A phenylalanine on a helix of peptide deformylase, the enzyme that removes the formyl group from new bacterial proteins, marks the site studied here. A 76-residue minibinder meets it with two loops, while a strand and a helix lie along the neighbouring surface. Nothing here is measured: structures and effects on binding are all a model's predictions.

Target: MIEIVKFPDKLLKKQSLDVDSINNEILSIADKLTFVLDYYNHCVGIAAVQIGYLTRIVAVDVSKTKNKNHGRIIMINPAILEKSLDGIVTKEGCLSIPDYLAYVSRPKKITVGYIDLNGKKQTLEAKRFEAVVIQHEIDHLDGILFIDKIASTDCLIDRI

Starting binder: NEELREEMNRLADEIVDIFNYYRDNGLPFDRDFIRQIDRVHEEMQRLVADEDDPEELVPPIQLDGKPFYFALFFVQ

Here is the predicted structure of the unmutated complex.
Amino acid sequence: MIEIVKFPDKLLKKQSLDVDSINNEILSIADKLTFVLDYYNHCVGIAAVQIGYLTRIVAVDVSKTKNKNHGRIIMINPAILEKSLDGIVTKEGCLSIPDYLAYVSRPKKITVGYIDLNGKKQTLEAKRFEAVVIQHEIDHLDGILFIDKIASTDCLIDRI
Amino acid sequence: NEELREEMNRLADEIVDIFNYYRDNGLPFDRDFIRQIDRVHEEMQRLVADEDDPEELVPPIQLDGKPFYFALFFVQ
């Protein structure tokens, strides 16, 4: 059973460490992220820190949206290389903050660089919802939560 | 289709109207503001639930001559 780290646990605010080599530990973490995506019907992204690993790995899968997208992506050491000037406003939540949602503004389009599970460098252009999810998960690796990006607590929505 | 795009445009205009009402009257962007935005957002979601590539059907929301985009889905 995989336990989700919940706010206000201090782990969520810590910087995750770069992956230097893809070994069995890294592959095991990626498998656990995939399990979380499958276990929670509405989960579209998860970062390793949310399952207790301060390691720069995220998993993203927005394929249920019927939008053009890149399917399930495991990103090791992801970095945003470019981001658009125009923005998009999205209602955000995460498994680590079960009680609240909030509207957050983010760049509408990004180019992200990452290492895949085969150790190969990849570059991906994402837009709209997929771009938002990728940025949300990368923020987790930097100890940034979506609630850190709102103007005030008045912007929070109770999750019923 | 053309009818769907017209309705999405009407919903986008409604979001603009809600925002302008609050801004023009000096009202806080509080829980009531968010609830009204949520209602329109949910209507947009229902309207395009069965469409392919539904994000392409969401028009930009024009605020002070600058476009903003409103996502159909939310992160979990």
């Amino acid at each position: 059973m995989i336990e989700i780290v919940k706010f206000p646990d201090k782990l969520l605010k810590k910087q995750s460490l770069d992956v230097d080599s893809i070994n069995n530990e890294i592959l095991s973490i990626a498998d656990k992220l995939t399990f979380v995506l499958d276990y929670y019907n509405h989960c579209v992204g998860i970062a390793a820190v949310q399952i207790g690993y301060l390691t720069r790995i995220v998993a993203v899968d927005v394929s249920k949206t019927k939008n053009k997208n890149h399917g399930r992506i495991i990103m090791i050491n992801p970095a945003i290389l470019e981001k658009s000037l125009d923005g998009i406003v999205t209602k955000e939540g995460c498994l680590s903050i079960p009680d609240y949602l909030a509207y957050v503004s983010r760049p509408k389009k990004i180019t992200v660089g990452y290492i895949d599970l085969n150790g190969k460098k990849q570059t991906l252009e994402a837009k709209r919802f997929e771009a938002v999810v990728i940025q949300h998960e990368i923020d987790h690796l930097d100890g940034i939560l979506f609630i850190d990006k709102i103007a005030s607590t008045d912007c929070l929505i109770d999750r019923i | 289709n053309e009818e769907l795009r017209e309705e999405m445009n009407r919903l986008a205009d409604e979001i603009v109207d809600i925002f302008n009402y609050y801004r023009d009257n000096g009202l806080p962007f509080d829980r009531d503001f968010i609830r009204q935005i949520d209602r329109v957002h949910e209507e947009m979601q229902r309207l395009v639930a069965d469409e392919d590539d539904p994000e392409e059907l969401v028009p930009p929301i024009q605020l002070d001559g600058k476009p903003f985009y409103f996502a159909l889905f939310f992160v979990q």

Each round makes two swaps in the running best, initially the starting binder.

## Round 1

What happens when binder loop residues shrink through V58A and F74I?

Prediction: Binding is expected to stay about the same, so neither swap is kept. Position 58 loses a faint touch on target R128. I74 still rests on target K91 but no longer reaches L101, suggesting that the ring's extra reach is dispensable.

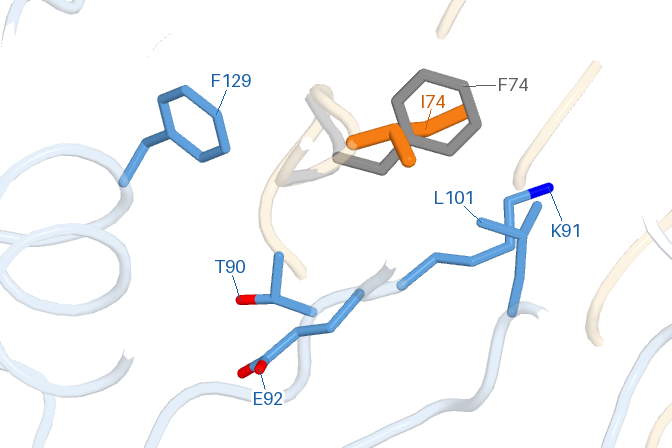
F74I, old side chain gray and new orange, with target K91, E92 and L101 in blue. Here and below, any dashes link polar atoms that lie close in one sampled model; the text counts only contacts that most of the models share.

## Round 2

What if the loop swaps D53L and Q76A replace polar groups with hydrocarbon?

Prediction: The variant is predicted to bind worse and is dropped. Binder D53 had a backbone hydrogen bond with target K66, while Q76 had one with target V44 and also contacted H42 and R159. The model cannot place the variant reliably, so its contacts are unknown.

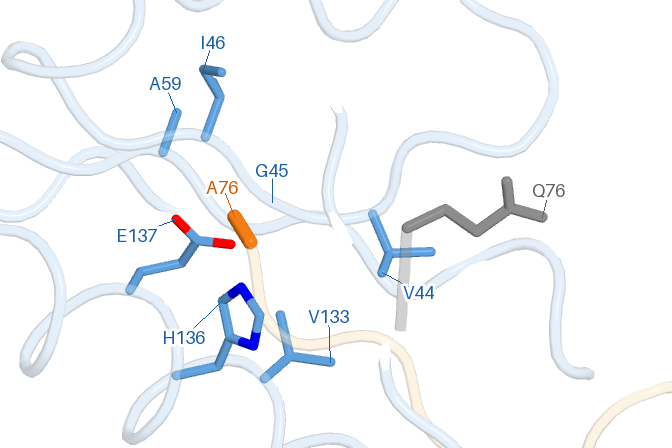
Q76A, laid onto the earlier design's pose, near target V44, H136 and E137.

## Round 3

How do two phenylalanines fare, E55F in a loop and Y69F in the second strand?

Prediction: Modelled binding is weaker, and the starting design stays. Binder E55 had hydrogen bonds to target N67, R128 and F129, and Y69 lay against target I88, K108 and R128. Phenylalanine cannot reproduce glutamate's side-chain hydrogen bonding, a possible cause, though no trustworthy pose emerges.

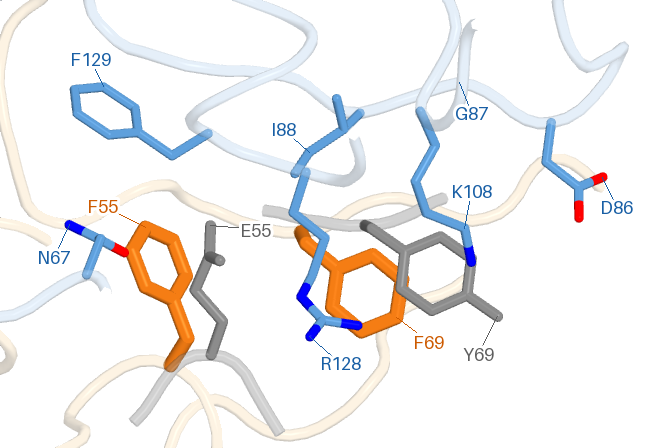
E55F and Y69F among target N67, I88, K108, R128 and F129.

## Round 4

What follows from P67T in the second strand and V75L in the tail?

Prediction: This design is predicted to bind far better and becomes the running best. Where proline made no steady contact, T67 meets target D86 and pairs backbones with G87, plausibly because threonine has the backbone NH that proline lacks. L75 retains valine's contacts with target K91, E92, G93, V133 and H136, and adds F129. Either swap could contribute.

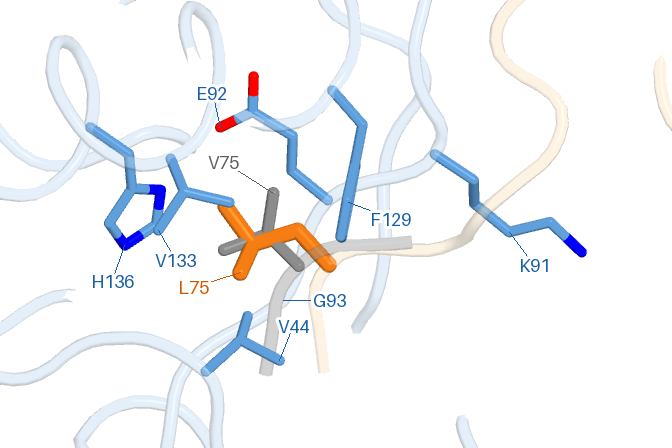
V75L beside target E92, F129, V133 and H136.

## Round 5

What do K66Q in that strand and A71S just beyond it do?

Prediction: Computed binding is stronger, and both are carried forward. Binder Q66 brushes target L85, where lysine had no steady partner. S71 repeats alanine's packing against target I88 and T90 and its backbone bond with V89. These small differences hardly explain the gain, though binder H41 now meets target Y103.

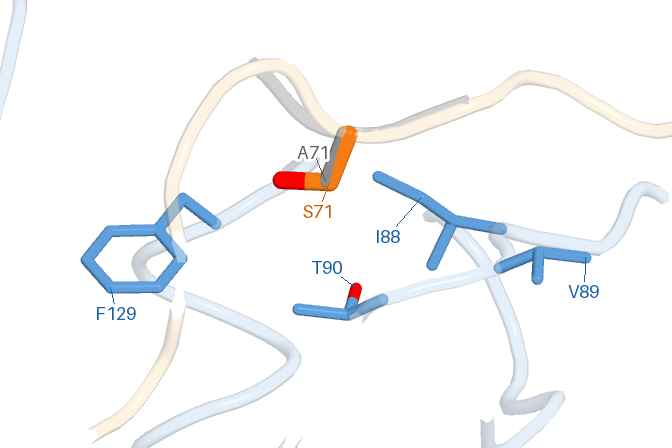
A71S alongside target I88, V89 and T90.

## Round 6

How does the site take two aromatic rings, D38F in the second helix and Q76Y at the tail's tip?

Prediction: Binding is predicted to be far weaker, and the pair is discarded. F38 still touches target K91 but gives up aspartate's salt bridge to it and hydrogen bond to Y103, a likely cost. Y76 settles against target H42, which glutamine only grazed. Binder T67 also loses its strand pairing.

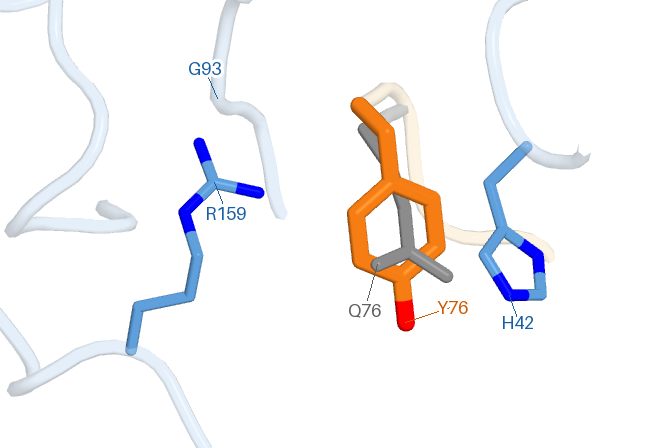
Q76Y near target H42, G93 and R159.

## Round 7

Suppose the loop swap F29Y accompanies L75W: what then?

Prediction: By the model, the variant is less likely to bind, so it is set aside. Position 29 skims target C155 as before. W75 extends leucine's packing to target V44, T90 and V132, but the backbone pairing with G93 gives way to a side-chain bond. The indole may be too bulky to seat the tail properly.

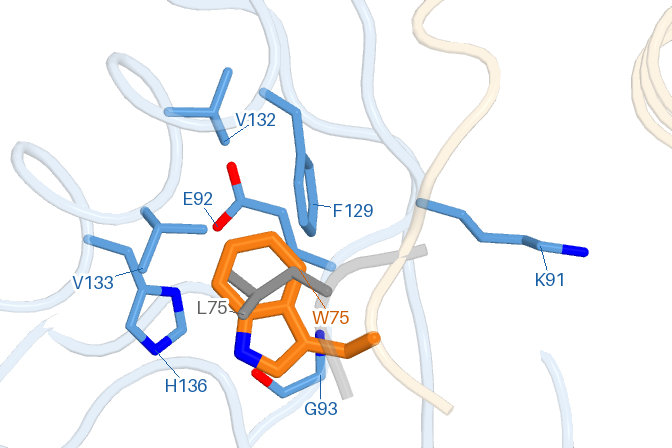
L75W among target G93, F129, V132, V133 and H136.

## Round 8

What comes of D53Q in a loop with F70W in the second strand?

Prediction: Expected binding weakens, leaving the running best unchanged. Position 53 stays loosely near target K66 and N67, and W70 covers target V89 and Y103 as phenylalanine did. The contacts offer no clear reason.

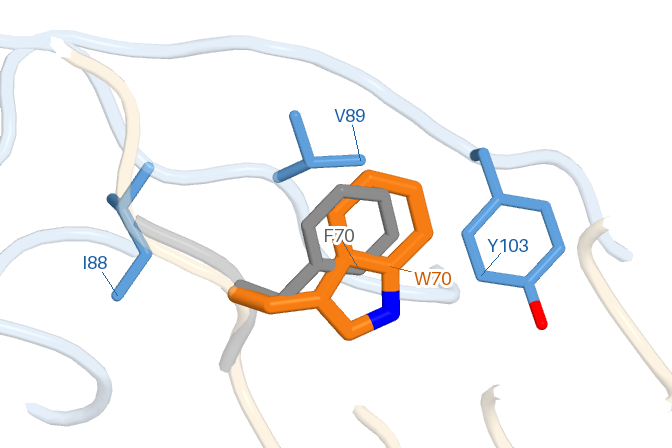
F70W against target V89 and Y103.

## Round 9

How does the binder respond to the loop swaps P54I and L75V?

Prediction: It is predicted to bind worse, and neither stays. Position 54 trades packing against target K66 for a backbone hydrogen bond to N67. V75 keeps leucine's partners, though the shorter side chain may fill the space less well. Farther away, binder T67 lets go of target D86 and G87.

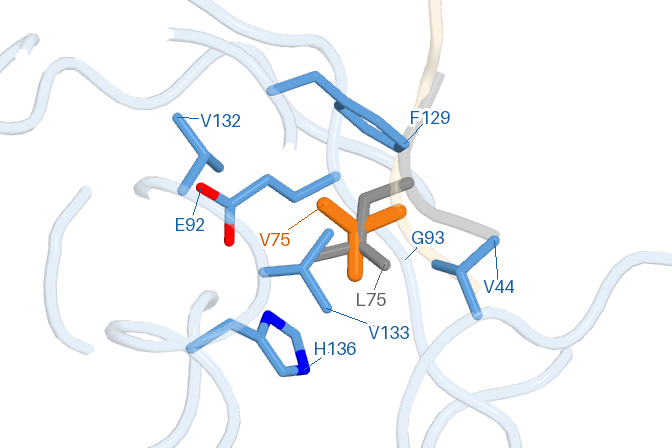
L75V with target E92, F129, V133 and H136.

## Round 10

What if V58S and F74T put small hydroxyl side chains in the loops?

Prediction: The design is predicted to bind better and takes over as the running best. S58 loses valine's slight contact with target R128, and T74 stays against target K91. Nearby contacts shift, with binder D52 bonding to target K66 and binder E56 meeting target N67. The source of the gain is unclear.

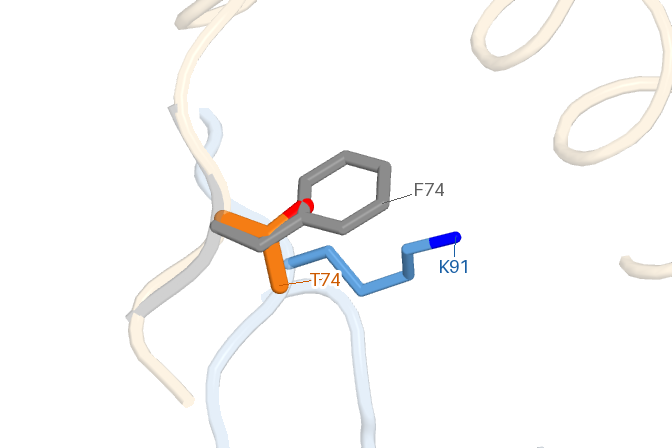
F74T next to target K91.

## Round 11

What is the effect of F19Y and N25R in the first helix?

Prediction: Modelled binding is essentially unchanged, and the swaps are not retained. Neither position has a steady target partner before or after, so the added hydroxyl and charge probably have nothing to engage.

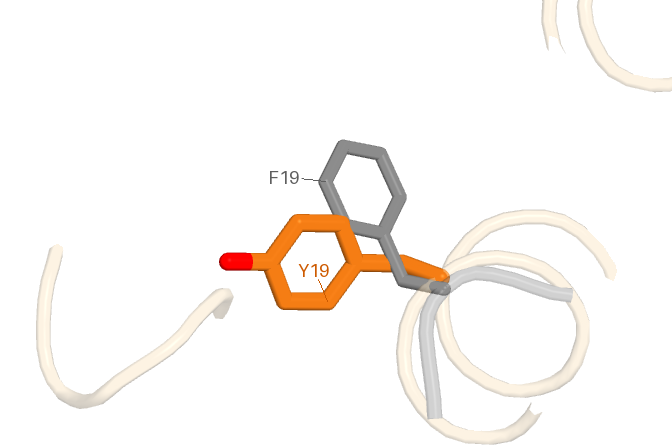
F19Y, with no target residue close enough to draw.

## Round 12

Where do E42T in the second helix and I61L in the first strand lead?

Prediction: Computed binding holds level, and the running best stands. T42 gives up glutamate's salt bridge with target K91, while position 61 remains without steady target contact. That bridge may be expendable because binder D38 also pairs with the lysine.

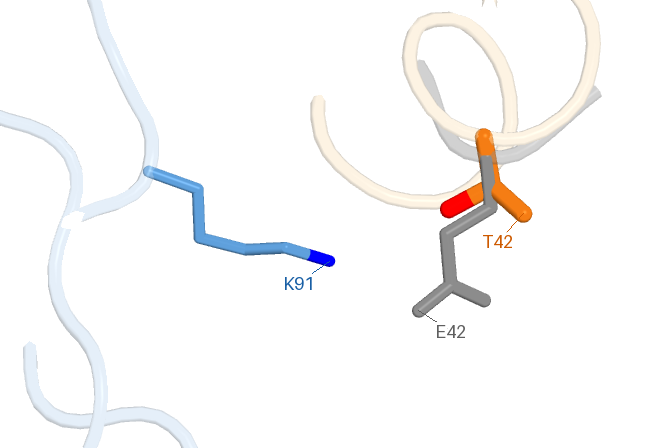
E42T beside target K91.

## Round 13

What about two conservative swaps, R31K in the second helix and Y69F in the second strand?

Prediction: Binding is expected to be weaker, so both are dropped. K31 rests on target D154 in place of arginine's hydrogen bond to the T153 backbone. F69 keeps its pairing with target V89 and adds G87 and K108. Both rounds containing Y69F have lost ground, but neither isolates the hydroxyl.

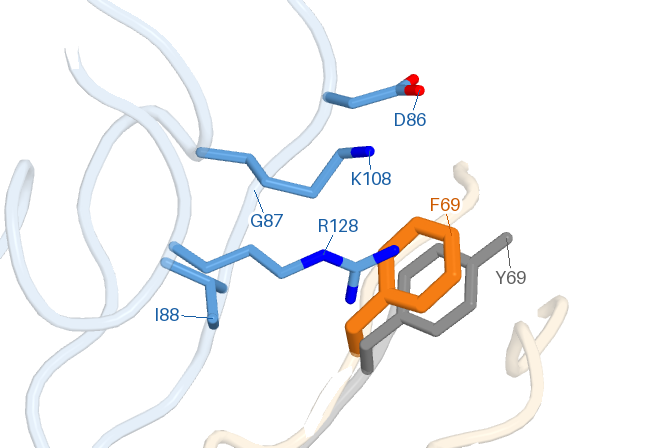
Y69F near target G87, I88, K108 and R128.

## Round 14

How do I37Y in the second helix and F73D in the tail play out?

Prediction: The variant is predicted to bind far worse and is rejected. Y37 lies against target Y103, which isoleucine scarcely reached. D73 stays by target T65 and F129 and gains a hydrogen bond to N67. Holding a carboxylate against an aromatic ring may cost more in lost hydration than that bond repays.

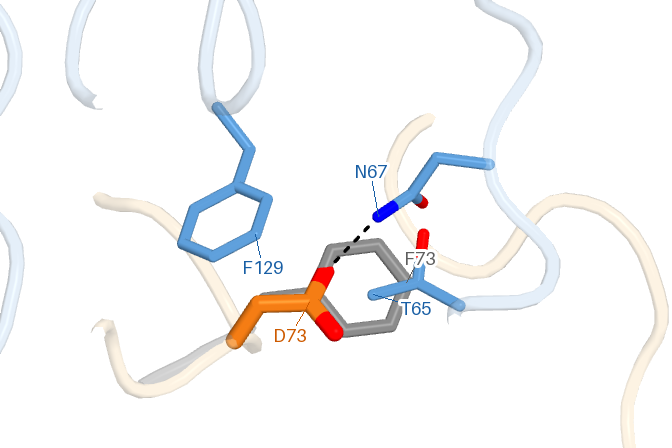
F73D with target T65, N67 and F129.

## Round 15

What changes with E42S in the second helix and L75I in the tail?

Prediction: Modelled binding is about equal, and the running best remains. Position 42 again loses its salt bridge with target K91. I75 preserves leucine's contacts and adds target V132, suggesting that the pocket accepts either shape at this size.

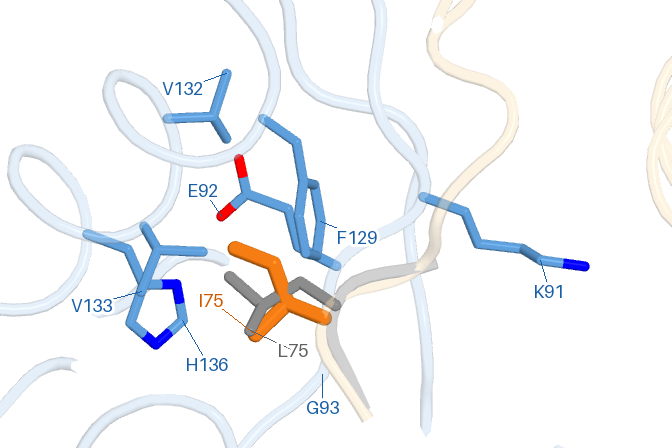
I75, from L75I, among target F129, V132, V133 and H136.

## Round 16

What happens when the tail takes S71R and F73N?

Prediction: The model makes binding less likely, and the pair is left behind. R71 keeps the backbone bond with target V89 but exchanges I88 for F129. N73 loses the ring's packing against target T65 and F129 and only brushes N67. As in round 14, a polar residue may suit this patch poorly.

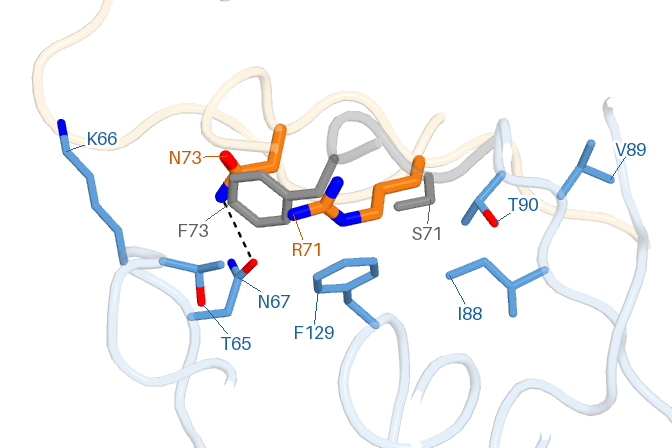
S71R and F73N near target T65, N67, T90 and F129.

## Round 17

How does trimming two neighbours at the second strand's end, F70L and S71A, turn out?

Prediction: Computed binding is weaker, so F70 and S71 stay. L70 still meets target V89 and Y103, and A71 still meets target I88, V89 and T90. Unchanged partners leave the loss unexplained, although phenylalanine may fit more closely than either leucine or tryptophan.

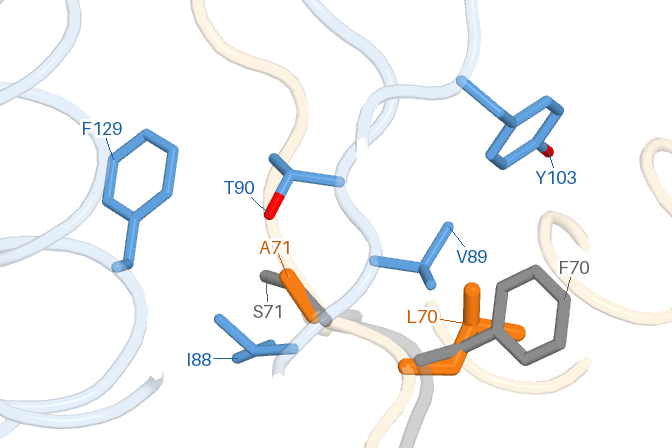
F70L and S71A along target I88, V89, T90 and Y103.

## Round 18

What results from I61L in the first strand with L72M in the tail?

Prediction: The design is predicted to bind better and becomes the running best. Neither position steadily touches the target, before or after. Binder E55 gains backbone hydrogen bonds to target N67 and R128 while some other contacts lapse, so the effect may be indirect, through the loop's shape.

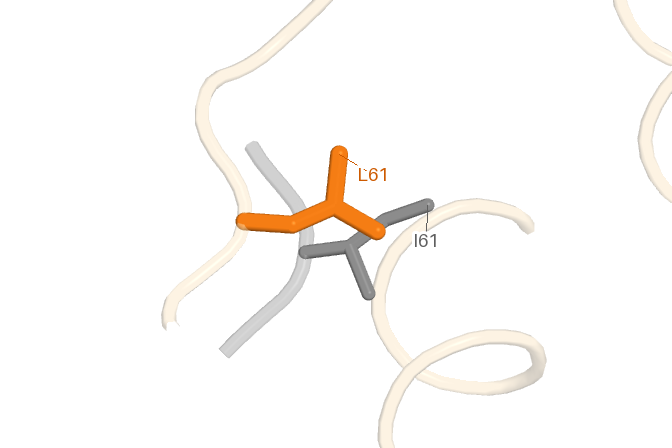
I61L, with no target residue within drawing range.

## Round 19

What do H41F in the second helix and P54V in a loop bring?

Prediction: Modelled binding is far weaker, and neither is kept. F41 still lies against target Y103 but cannot make histidine's hydrogen bond to it. V54 replaces proline's packing against target K66 with a backbone bond to N67, as isoleucine did in round 9. Either change could be responsible.

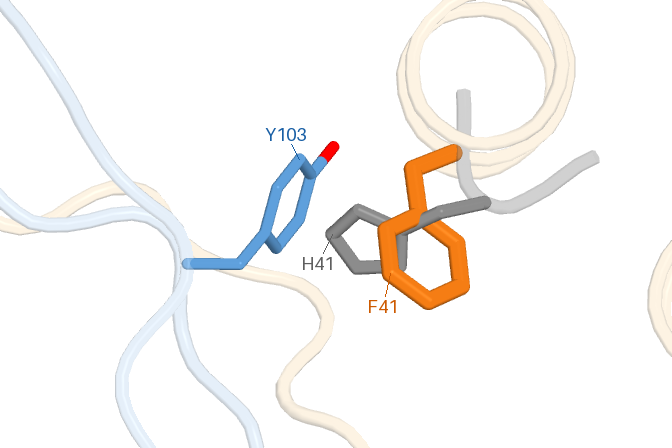
H41F beside target Y103.

## What the target wants

The overall best comes from round 18 and is predicted to bind far better than the start, with a confidently modelled interface. It carries V58S, I61L, K66Q, P67T, A71S, L72M, F74T and V75L.

Final binder: NEELREEMNRLADEIVDIFNYYRDNGLPFDRDFIRQIDRVHEEMQRLVADEDDPEELSPPLQLDGQTFYFSMFTLQ

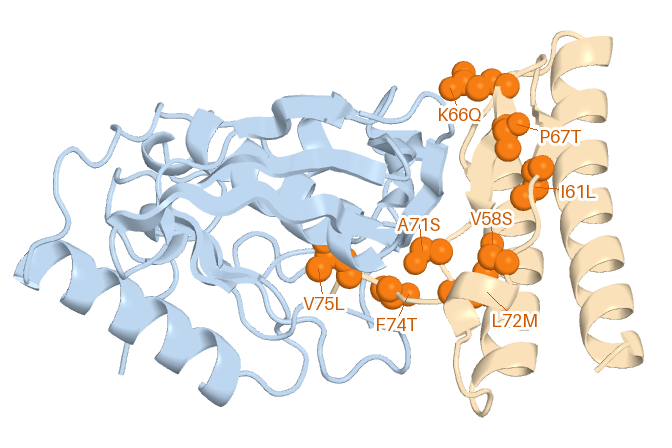
The final complex, target pale blue and binder pale orange, with side chains that differ from the start as orange spheres.

Because the swaps come in pairs, preferences at single positions are inferences. The predictions favor a binder whose backbone, from 67 to 75, pairs with target G87, V89, K91 and G93. Along it they favor threonine over proline at 67, tyrosine at 69, phenylalanine at 70 and serine at 71. Around target F129, they favor phenylalanine at binder position 73 and leucine or isoleucine at 75.

Polar contacts complete the predicted interface: binder D38 and H41 hydrogen-bond to target Y103, with D38 also bridging to target K91, while binder P54 and E55 hold target K66, N67 and R128. Binder positions 42, 58 and 74 appear tolerant. The predictions argue against phenylalanine at 38, 41 or 55, branched replacements for proline at 54, small polar residues at 73, and valine or tryptophan at 75.